# A helical minibinder for a nuclear transport factor 2 family protein

The target was a nuclear transport factor 2 family protein from Pseudomonadota, and the sequence used may represent one domain of it. The site was a largely hydrophobic stretch of β-sheet, bordered by a helix and several loops.

Target sequence: MPAAAVSSTSVAAFYAQLRTQISSERFELKDTLAQGTRVLGIGELASRVKRTGKLIESEFIFDFTVERGLITRVRLFEDSHAVAQACR

Starting sequence of the 92-residue binder: DDEFDEIIKELEKGAGSSSDVSATVKAAISLAQRIKANKGKSKSEKIKNIVALIIMLIFLLWMYSDDPKATDLLRQAIKRLLKLLVKVMKEN

A model of the two together, with the target as the first chain:
């Protein structure tokens, strides 16, 4: 389980590697649900692969819990396979 | 207000770069400025904008996880935004 406000090692390593390979072009949050301590964010990303110029568009869901001013749980649902394939 | 100004300053300092990071940082700064200017917006709209900014910063936090200076700045910004989010969620 990811720690509050601090990314898990595997997720962070994945995105740190992506930083050298992609540039962000669009971020759009489509919907939110916030109830009690739980927050959902539903949106879309567009990223450009630096090596090939290929545009990746994907949808995401962020699901996190906020307790005592900290994020105590984070889940990201995104099609990371499509992102990885585009970067090859 | 003063918290949004501080977040904007931290993002401008933390990014420092010209090209690949700057698009995401510029979008985050623009969103922070819209949140600051959102007097009279509904509770749900305020929540949506704050959540959008938090998510953008979490992505940046992960992308720059190997840079302790950047992650320190981003964690501080996220922490401030979380306090604001909780405050807005408790509004009538």
């Amino acid at each position: 389980m990811p720690a509050a406000a601090v990314s898990s090692t595997s997720v962070a390593a994945f995105y740190a590697q992506l930083r050298t390979q992609i540039s962000s072009e669009r971020f759009e949050l489509k919907d939110t649900l916030a109830q009690g301590t739980r927050v959902l964010g539903i949106g879309e990303l567009a990223s450009r692969v630096k090596r090939t110029g290929k545009l990746i568009e994907s949808e995401f869901i962020f699901d996190f819990t906020v307790e005592r001013g900290l994020i105590t749980r984070v889940r990201l649902f995104e099609d990371s396979h499509a992102v990885a394939q585009a970067c090859r | 207000d003063d918290e949004f100004d501080e977040i904007i300053k931290e993002l401008e300092k933390g990014a420092g770069s010209s090209s690949d990071v700057s698009a995401t940082v510029k979008a985050a700064i623009s969103l922070a400025q819209r949140i600051k200017a959102n007097k009279g917006k509904s509770k749900s709209e305020k929540i949506k904008n704050i959540v959008a900014l938090i998510i953008m910063l979490i992505f940046l936090l992960w992308m720059y996880s190997d840079d302790p200076k950047a992650t320190d700045l981003l964690r501080q910004a996220i922490k401030r935004l979380l306090k604001l989010l909780v405050k807005v969620m408790k509004e009538n």

All structures and effects on binding described here were computed, and none was tested experimentally.

At the start, the binder's third helix lay across target Leu29, Phe27 and Phe62 and reached Tyr15 and Arg19 on the target helix. Its fourth helix covered the region around target Val66 and Ile71. Each design introduced several swaps into the reference, meaning the best binder so far, and was compared with it. Because swaps came in groups, the reasons offered for outcomes are inferences.

## The third helix and the sheet

The first design, Ile55Tyr/Phe59Leu/Tyr64Lys/Ser65Gln, was far less likely to bind than the start, by the model. Binder Ile55 had rested against target Phe27, Phe60 and Phe62, while binder Phe59 had sat among target residues including Tyr15, Leu45 and Leu76. The new binder could not be placed reliably. Enlarging one central side chain while shrinking the other may have spoiled the fit.

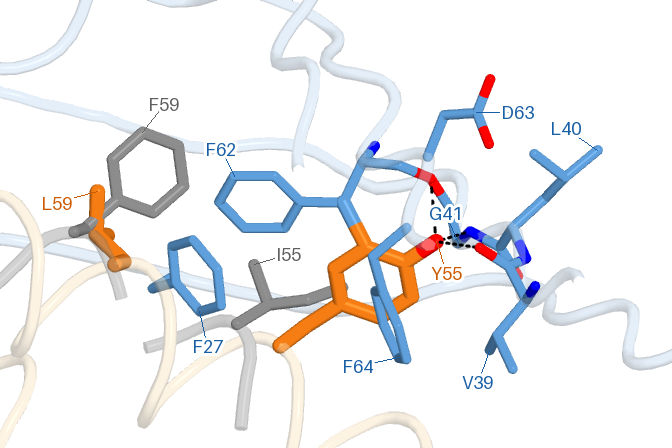
Ile55Tyr and Phe59Leu, with old side chains in gray, new ones in orange, and target residues including Phe27, Phe62 and Phe64 in blue. Dashes in these pictures mark polar contacts in a single prediction; some don't hold up in repeat predictions, and the text doesn't count them.

With Ala52Gln/Ile55Leu/Ile58Pro/Leu82Met, predicted affinity fell sharply. Again there was no dependable arrangement of the complex to inspect. Binder Ile58 had contacted target Phe62 from within the third helix, where proline, lacking a backbone amide hydrogen, could well have distorted the binding surface.

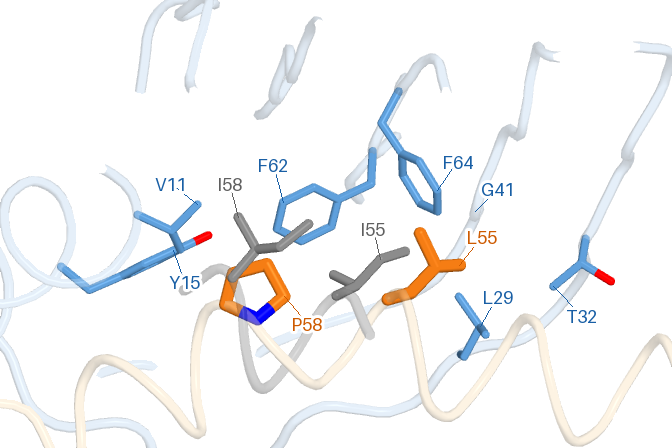
Ile55Leu and Ile58Pro with target Tyr15, Leu29, Phe62 and Phe64.

Met56Gln/Phe59Tyr/Leu82Ala/Val86Leu was predicted to be beneficial and became the reference. Binder Tyr59 kept most of the phenylalanine's hydrophobic neighbors and added a hydrogen bond to target Glu78, suggesting that its hydroxyl suited a pocket with a polar rim. Binder Gln56 stayed against target Phe27.

On the binder's fourth helix, the smaller Ala82 gave up target Val66, which the larger Leu86 took over. Binder Ile54 and Ile78 also gained contact with target Ile71, and binder Lys79 with target Leu70, so the redistributed bulk may have seated the helices better.

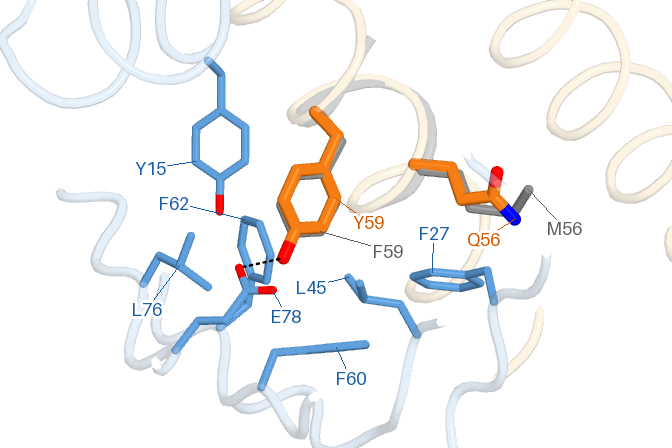
Phe59Tyr and Met56Gln with target Tyr15, Phe27, Phe62 and Glu78.

Ala23Ile/Ala52Val/Tyr64Asp/Met89Ile had lower predicted affinity than this new reference. Binder Val52 met target Leu29 as alanine had, and binder position 23 stayed off the interface. The likelier costs were at the edges, where binder Asp64 only grazed target Arg19 and binder Ile89 lost methionine's contact with target Val39. An opposite charge near the arginine did not produce a salt bridge.

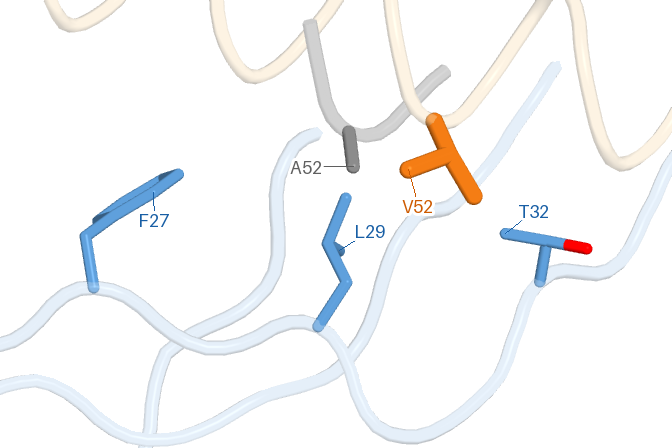
Ala52Val with target Phe27, Leu29 and Thr32.

## The two ends of the third helix

Ile58Leu/Tyr64Ser/Ser65Ala/Asp66Ser was predicted to be strongly deleterious. Binder Leu58 still met target Phe62, but target Arg19 lost the tyrosine ring beside it, and its salt bridge with binder Asp66 became a hydrogen bond to serine. The bond between binder Tyr59 and target Glu78 also disappeared, so the disturbance seemed to extend into the pocket.

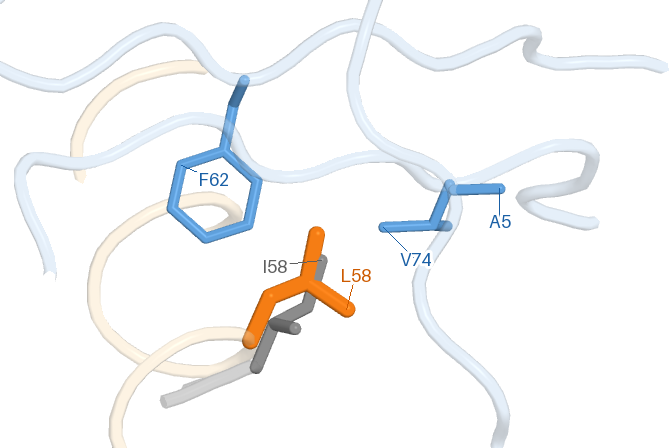
Ile58Leu with target Ala5, Phe62 and Val74.

Thr24Val/Lys48Leu/Met63Ser/Tyr64Phe was predicted to be neutral, and the reference stayed. Binder Leu48 lost lysine's hydrogen bond to the backbone of target Lys30 but lay against target Leu29 and Asp31. At the other end, binder Ser63 gave up target Tyr15 yet kept its backbone hydrogen bond to target Arg19, and binder Phe64 preserved the ring contact there. Neither the lysine's bond nor this tyrosine's hydroxyl appeared essential.

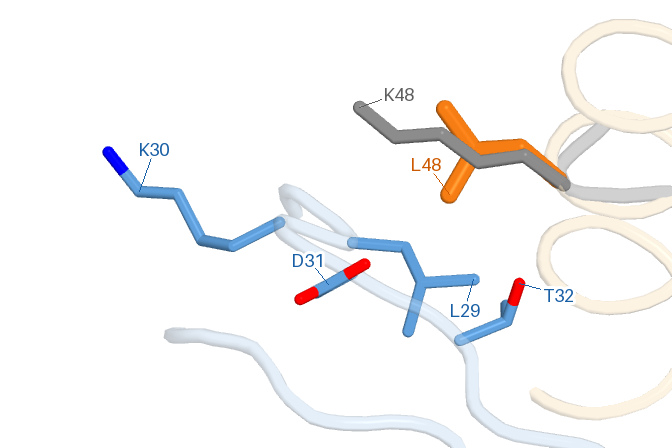
Lys48Leu with target Leu29, Lys30, Asp31 and Thr32.

## The aromatic patch and its borders

After Ile54Phe/Gln56Arg/Tyr59Trp/Lys79Ala, predicted affinity fell. Binder Trp59 reached target Phe27 and Phe60 but lost target Leu76 and the bond to Glu78, while binder Ala79 no longer reached target Leu70. New contacts from binder Phe54 to target Phe64 and from binder Arg56 to target Ser24 apparently did not compensate.

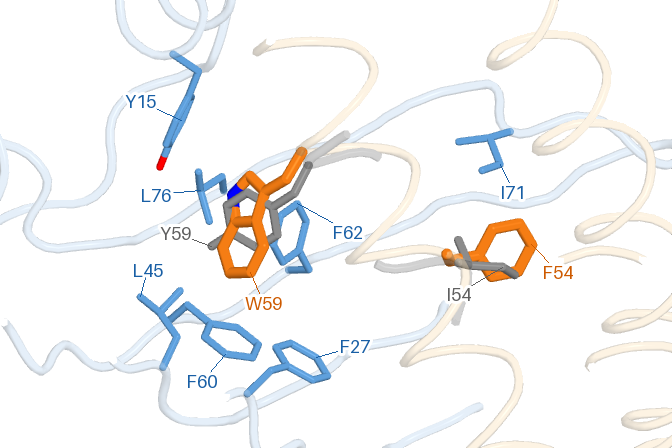
Tyr59Trp and Ile54Phe with target Tyr15, Phe27, Phe60, Phe62 and Ile71.

Lys48Tyr/Gln56Tyr/Met63Ile made binding much less likely, by the model. Both new tyrosines formed hydrogen bonds to the target backbone, but binder Ile63 lost target Tyr15 and the backbone bond to target Arg19. Serine had kept that bond, so the β-branched isoleucine may have disturbed the end of the helix. Central packing also shifted, with binder Tyr59 leaving target Leu45.

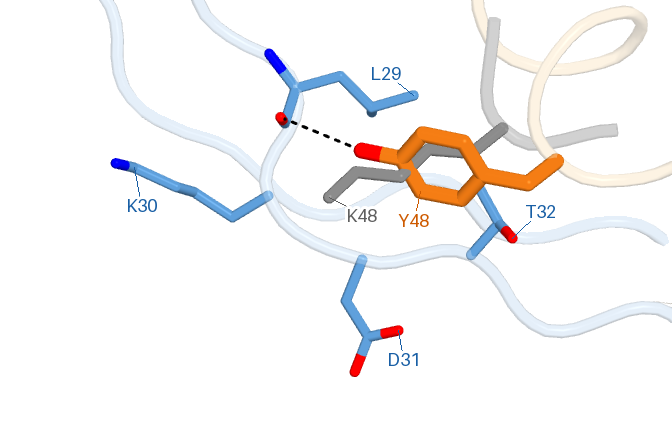
Lys48Tyr with target Leu29, Lys30, Asp31 and Thr32.

For Ile54Val/Arg75Glu/Ile78Ala/Leu85Ala, predicted affinity was far lower. In the reference, binder Ile54 and Ile78 had leaned on target Ile71, and binder Leu85 on target Phe64. No trustworthy placement emerged after the swaps. Trimming these side chains together plausibly removed both interface surface and support between the binder's helices.

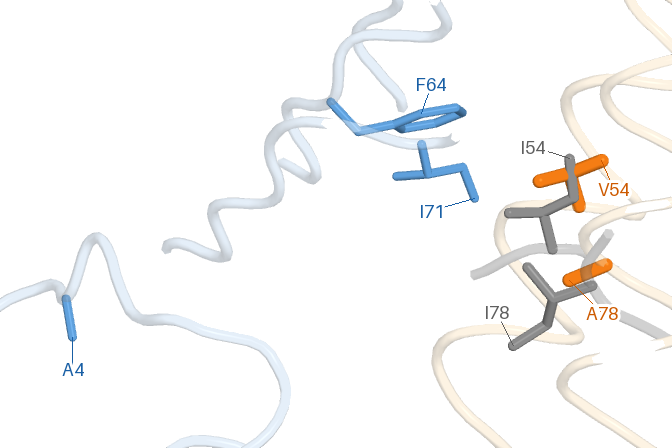
Ile54Val and Ile78Ala with target Ala4, Phe64 and Ile71.

Val51Met/Asp66Asn/Arg75Met/Met89Glu brought a steep fall in predicted affinity. Binder Val51 had fitted among target Leu29, Thr32, Val39 and Phe64, of which the longer methionine retained only Thr32 and Val39. Uncharged binder Asn66 lost the salt bridge to target Arg19, and charged binder Glu89 left the hydrophobic target Val39. Any of these losses could have contributed.

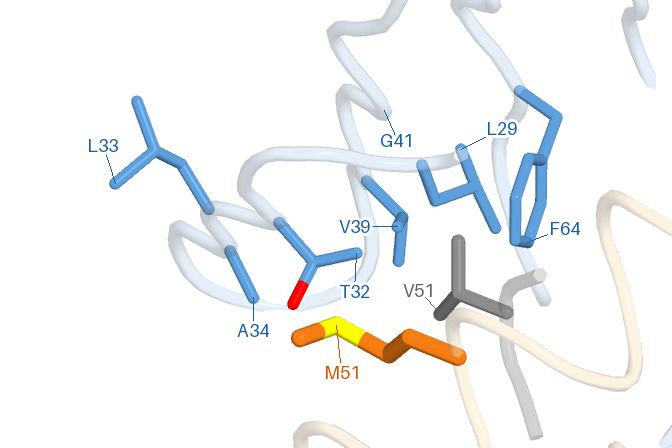
Val51Met with target Leu29, Thr32, Val39 and Phe64.

The model rated Leu31Trp/Trp62Leu/Tyr64Ile/Lys83Arg far less likely to bind. Binder Trp62 had bridged the target's helix and sheet. Leucine still touched target Ala12 and Tyr15 but lost Phe62, Val74 and Leu76, probably being too small to span the gap. Binder Ile64 also left target Arg19, and a new contact between binder Trp31 and target Phe27 did not rescue the design.

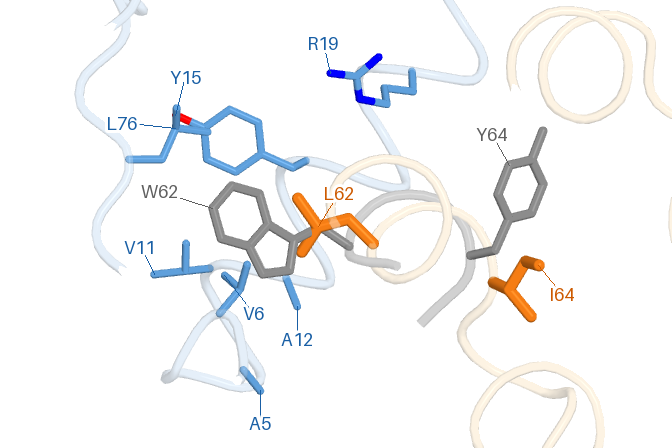
Trp62Leu and Tyr64Ile with target Val11, Ala12, Tyr15, Arg19 and Leu76.

## The flank from target Ser24 to Thr32

With Ala27Met/Lys48Arg/Ile78Gln/Met89Leu, predicted affinity rose, and all four swaps entered the reference. Binder Ala27 had made no lasting contact, whereas methionine reached from the second helix to target Ser24, Arg26 and Phe27. Binder Gln78 kept target Ile71, while binder Arg48 and Leu89 only brushed the surface. The added coverage by a long, flexible side chain was an attractive explanation, although binder Ile54 and Leu85 also gained target Phe64 and Val66, respectively.

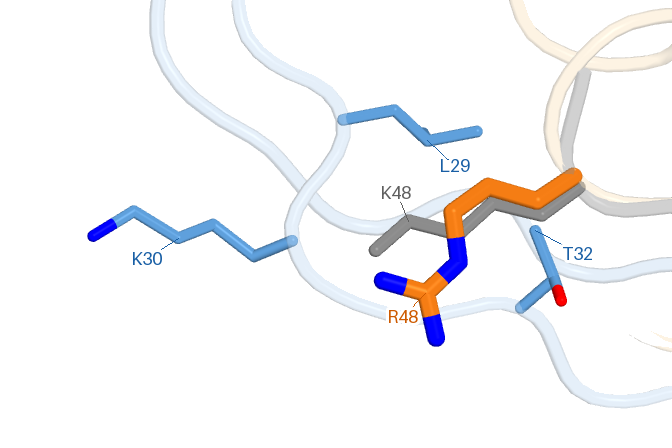
Lys48Arg with target Leu29, Lys30 and Thr32.

Ser19His/Arg48Glu/Tyr64Lys/Ser65Thr was predicted to be deleterious. Binder positions 19, 48 and 65 had little or no target contact before or after. The clearest change was at binder position 64, where a ring lying against target Arg19 gave way to a lysine that hardly met it and carried the same charge.

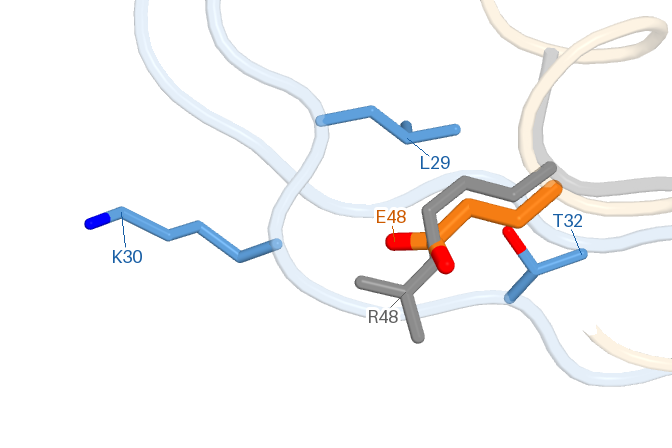
Arg48Glu with target Leu29, Lys30 and Thr32.

## The central contacts and the fourth helix

Ile54Phe/Ile55Val/Gln56Phe/Tyr64Asp had much lower predicted affinity. The new phenylalanines reached no additional target residues, the shorter binder Val55 lost target Phe60, and binder Asp64 scarcely met target Arg19. Binder Met27 also came away from target Arg26 and Phe27, perhaps displaced by the added bulk nearby.

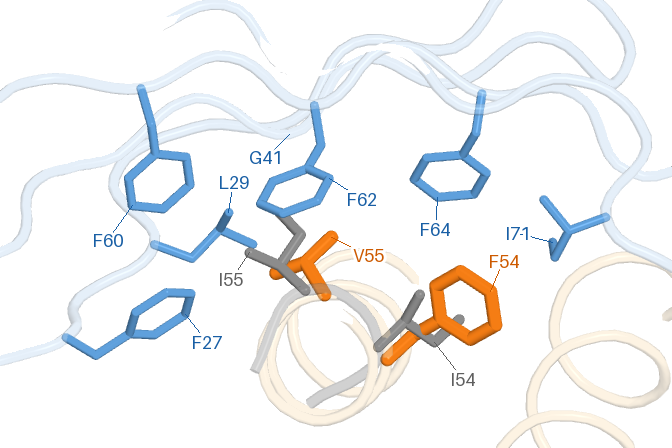
Ile55Val and Ile54Phe with target Phe27, Phe60, Phe62, Phe64 and Ile71.

Ile54Val/Ile58Phe/Tyr59Phe/Leu86Glu was less likely to bind, by the model. Hydrophobic contacts largely survived, and binder Glu86 added hydrogen bonds to the backbone of target Arg68 and Gly69. However, binder Phe59 could not bond to target Glu78, and binder Lys79 slipped off target Leu70. The result fitted a useful role for the tyrosine hydroxyl without isolating it.

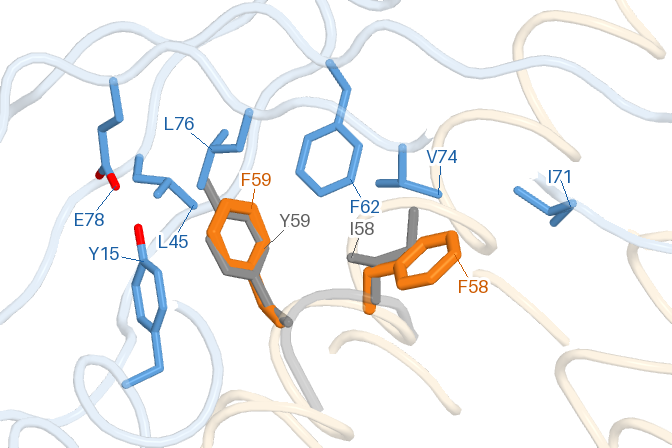
Tyr59Phe and Ile58Phe with target Tyr15, Phe62, Ile71, Val74 and Glu78.

Under Tyr64Trp/Asp66Glu/Ala82Gly/Leu89Val, predicted affinity fell. Binder Trp64 stayed against target Arg19, but binder Glu66 lost the salt bridge despite keeping the charge, suggesting that length mattered. Binder Gly82 only skimmed target Gly69 and Ile71, and binder Leu85 lost target Phe64 and Val66. Glycine may have left a gap and loosened the fourth helix.

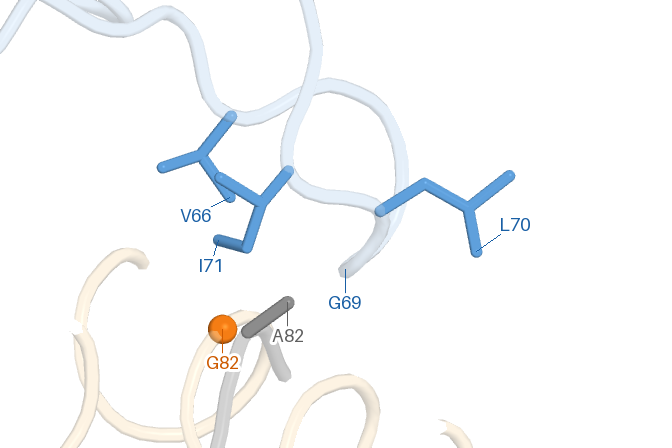
Ala82Gly with target Val66, Gly69, Leu70 and Ile71.

For Ile47Val/Ile55Phe/Ile58Glu/Leu86Val, the predicted effect was strongly deleterious. Binder Glu58 kept isoleucine's neighbors, target Phe62 and Val74, placing a carboxylate where shedding water would probably be costly. The larger binder Phe55 extended to target Leu76, but binder Met27 lost target Ser24 and Arg26, and binder Val51 lost target Val39, as though the binder had shifted.

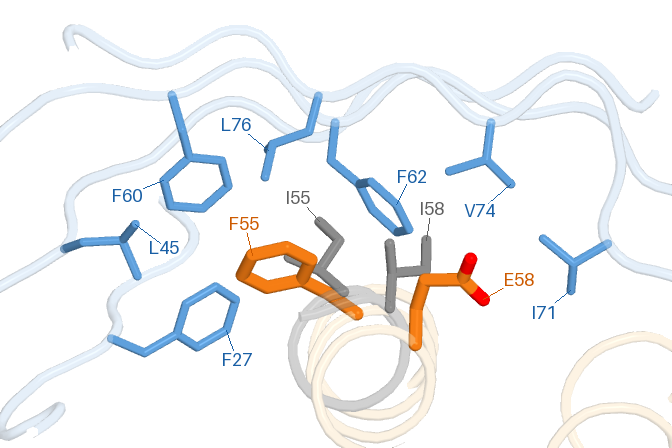
Ile55Phe and Ile58Glu with target Phe27, Phe60, Phe62, Val74 and Leu76.

## The rim of the site

Ser19Thr/Met63Ile/Leu89Pro lowered predicted affinity greatly. Binder Ile63 touched both target Tyr15 and Arg19 this time, but again lacked the backbone hydrogen bond. Binder Pro89 made no lasting contact and may have frayed the fourth helix, since nearby Leu85 lost target Phe64 and Val66.

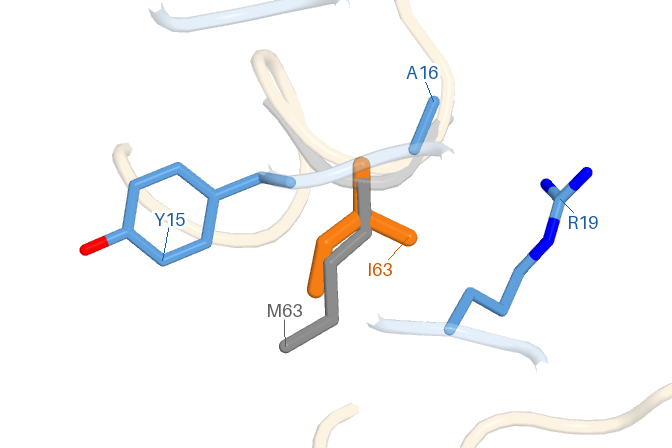
Met63Ile with target Tyr15, Ala16 and Arg19.

Gly14Ala/Thr24Asp/Lys79Arg had higher predicted affinity and became the reference. The contacts did little to explain it: binder Ala14 was off the interface, binder Asp24 exchanged a glancing contact with target Ser24 for one with target Arg19, and binder Arg79 met target Leu70 as lysine had. Alanine may have steadied the first helix, or aspartate may have attracted the target arginine.

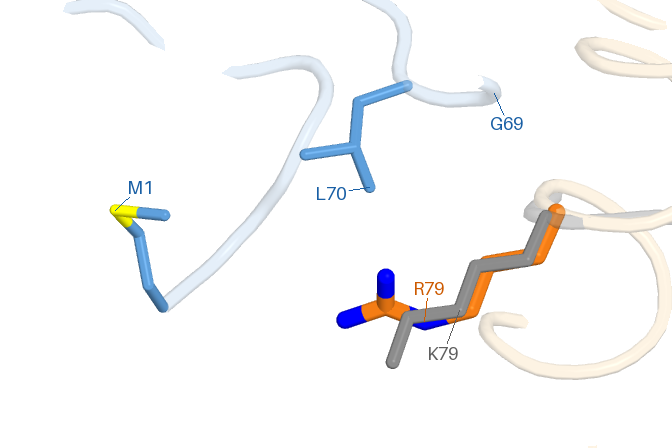
Lys79Arg with target Met1, Gly69 and Leu70.

## The whole interface

That design was the best overall, with a confidently modeled interface and far higher predicted affinity than the start. It carried Gly14Ala/Thr24Asp/Ala27Met/Lys48Arg/Met56Gln/Phe59Tyr/Ile78Gln/Lys79Arg/Leu82Ala/Val86Leu/Met89Leu.

Final binder sequence: DDEFDEIIKELEKAAGSSSDVSADVKMAISLAQRIKANKGKSKSEKIRNIVALIIQLIYLLWMYSDDPKATDLLRQAQRRLAKLLLKVLKEN

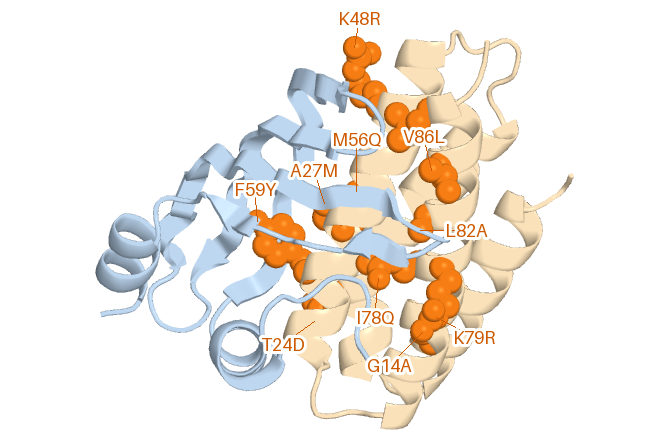
The final complex, with the target in pale blue, the binder in pale orange, and side chains that differ from the start as orange spheres.

Although no swap was tested alone, the predictions favored a third helix with a closely fitted hydrophobic face: binder Val51, Ile54, Ile55 and Ile58 over the sheet, and Trp62 spanning the target's sheet and helix. At binder position 59 they favored tyrosine, which both filled the pocket and bonded to target Glu78. Around target Arg19, they favored a backbone hydrogen bond from binder position 63, tyrosine or phenylalanine at 64, and aspartate at 66.

On the flanks, the predictions favored a long nonpolar side chain such as methionine at binder position 27, and a small alanine at 82 paired with leucine at 86, with Leu85 retained. Binder position 48 was more permissive. They disfavored designs that put proline or glycine in the contacting helices, charge at binder position 58 or isoleucine at 63, and those that resized the central side chains or stripped target Arg19 of its partners, even when new contacts appeared elsewhere.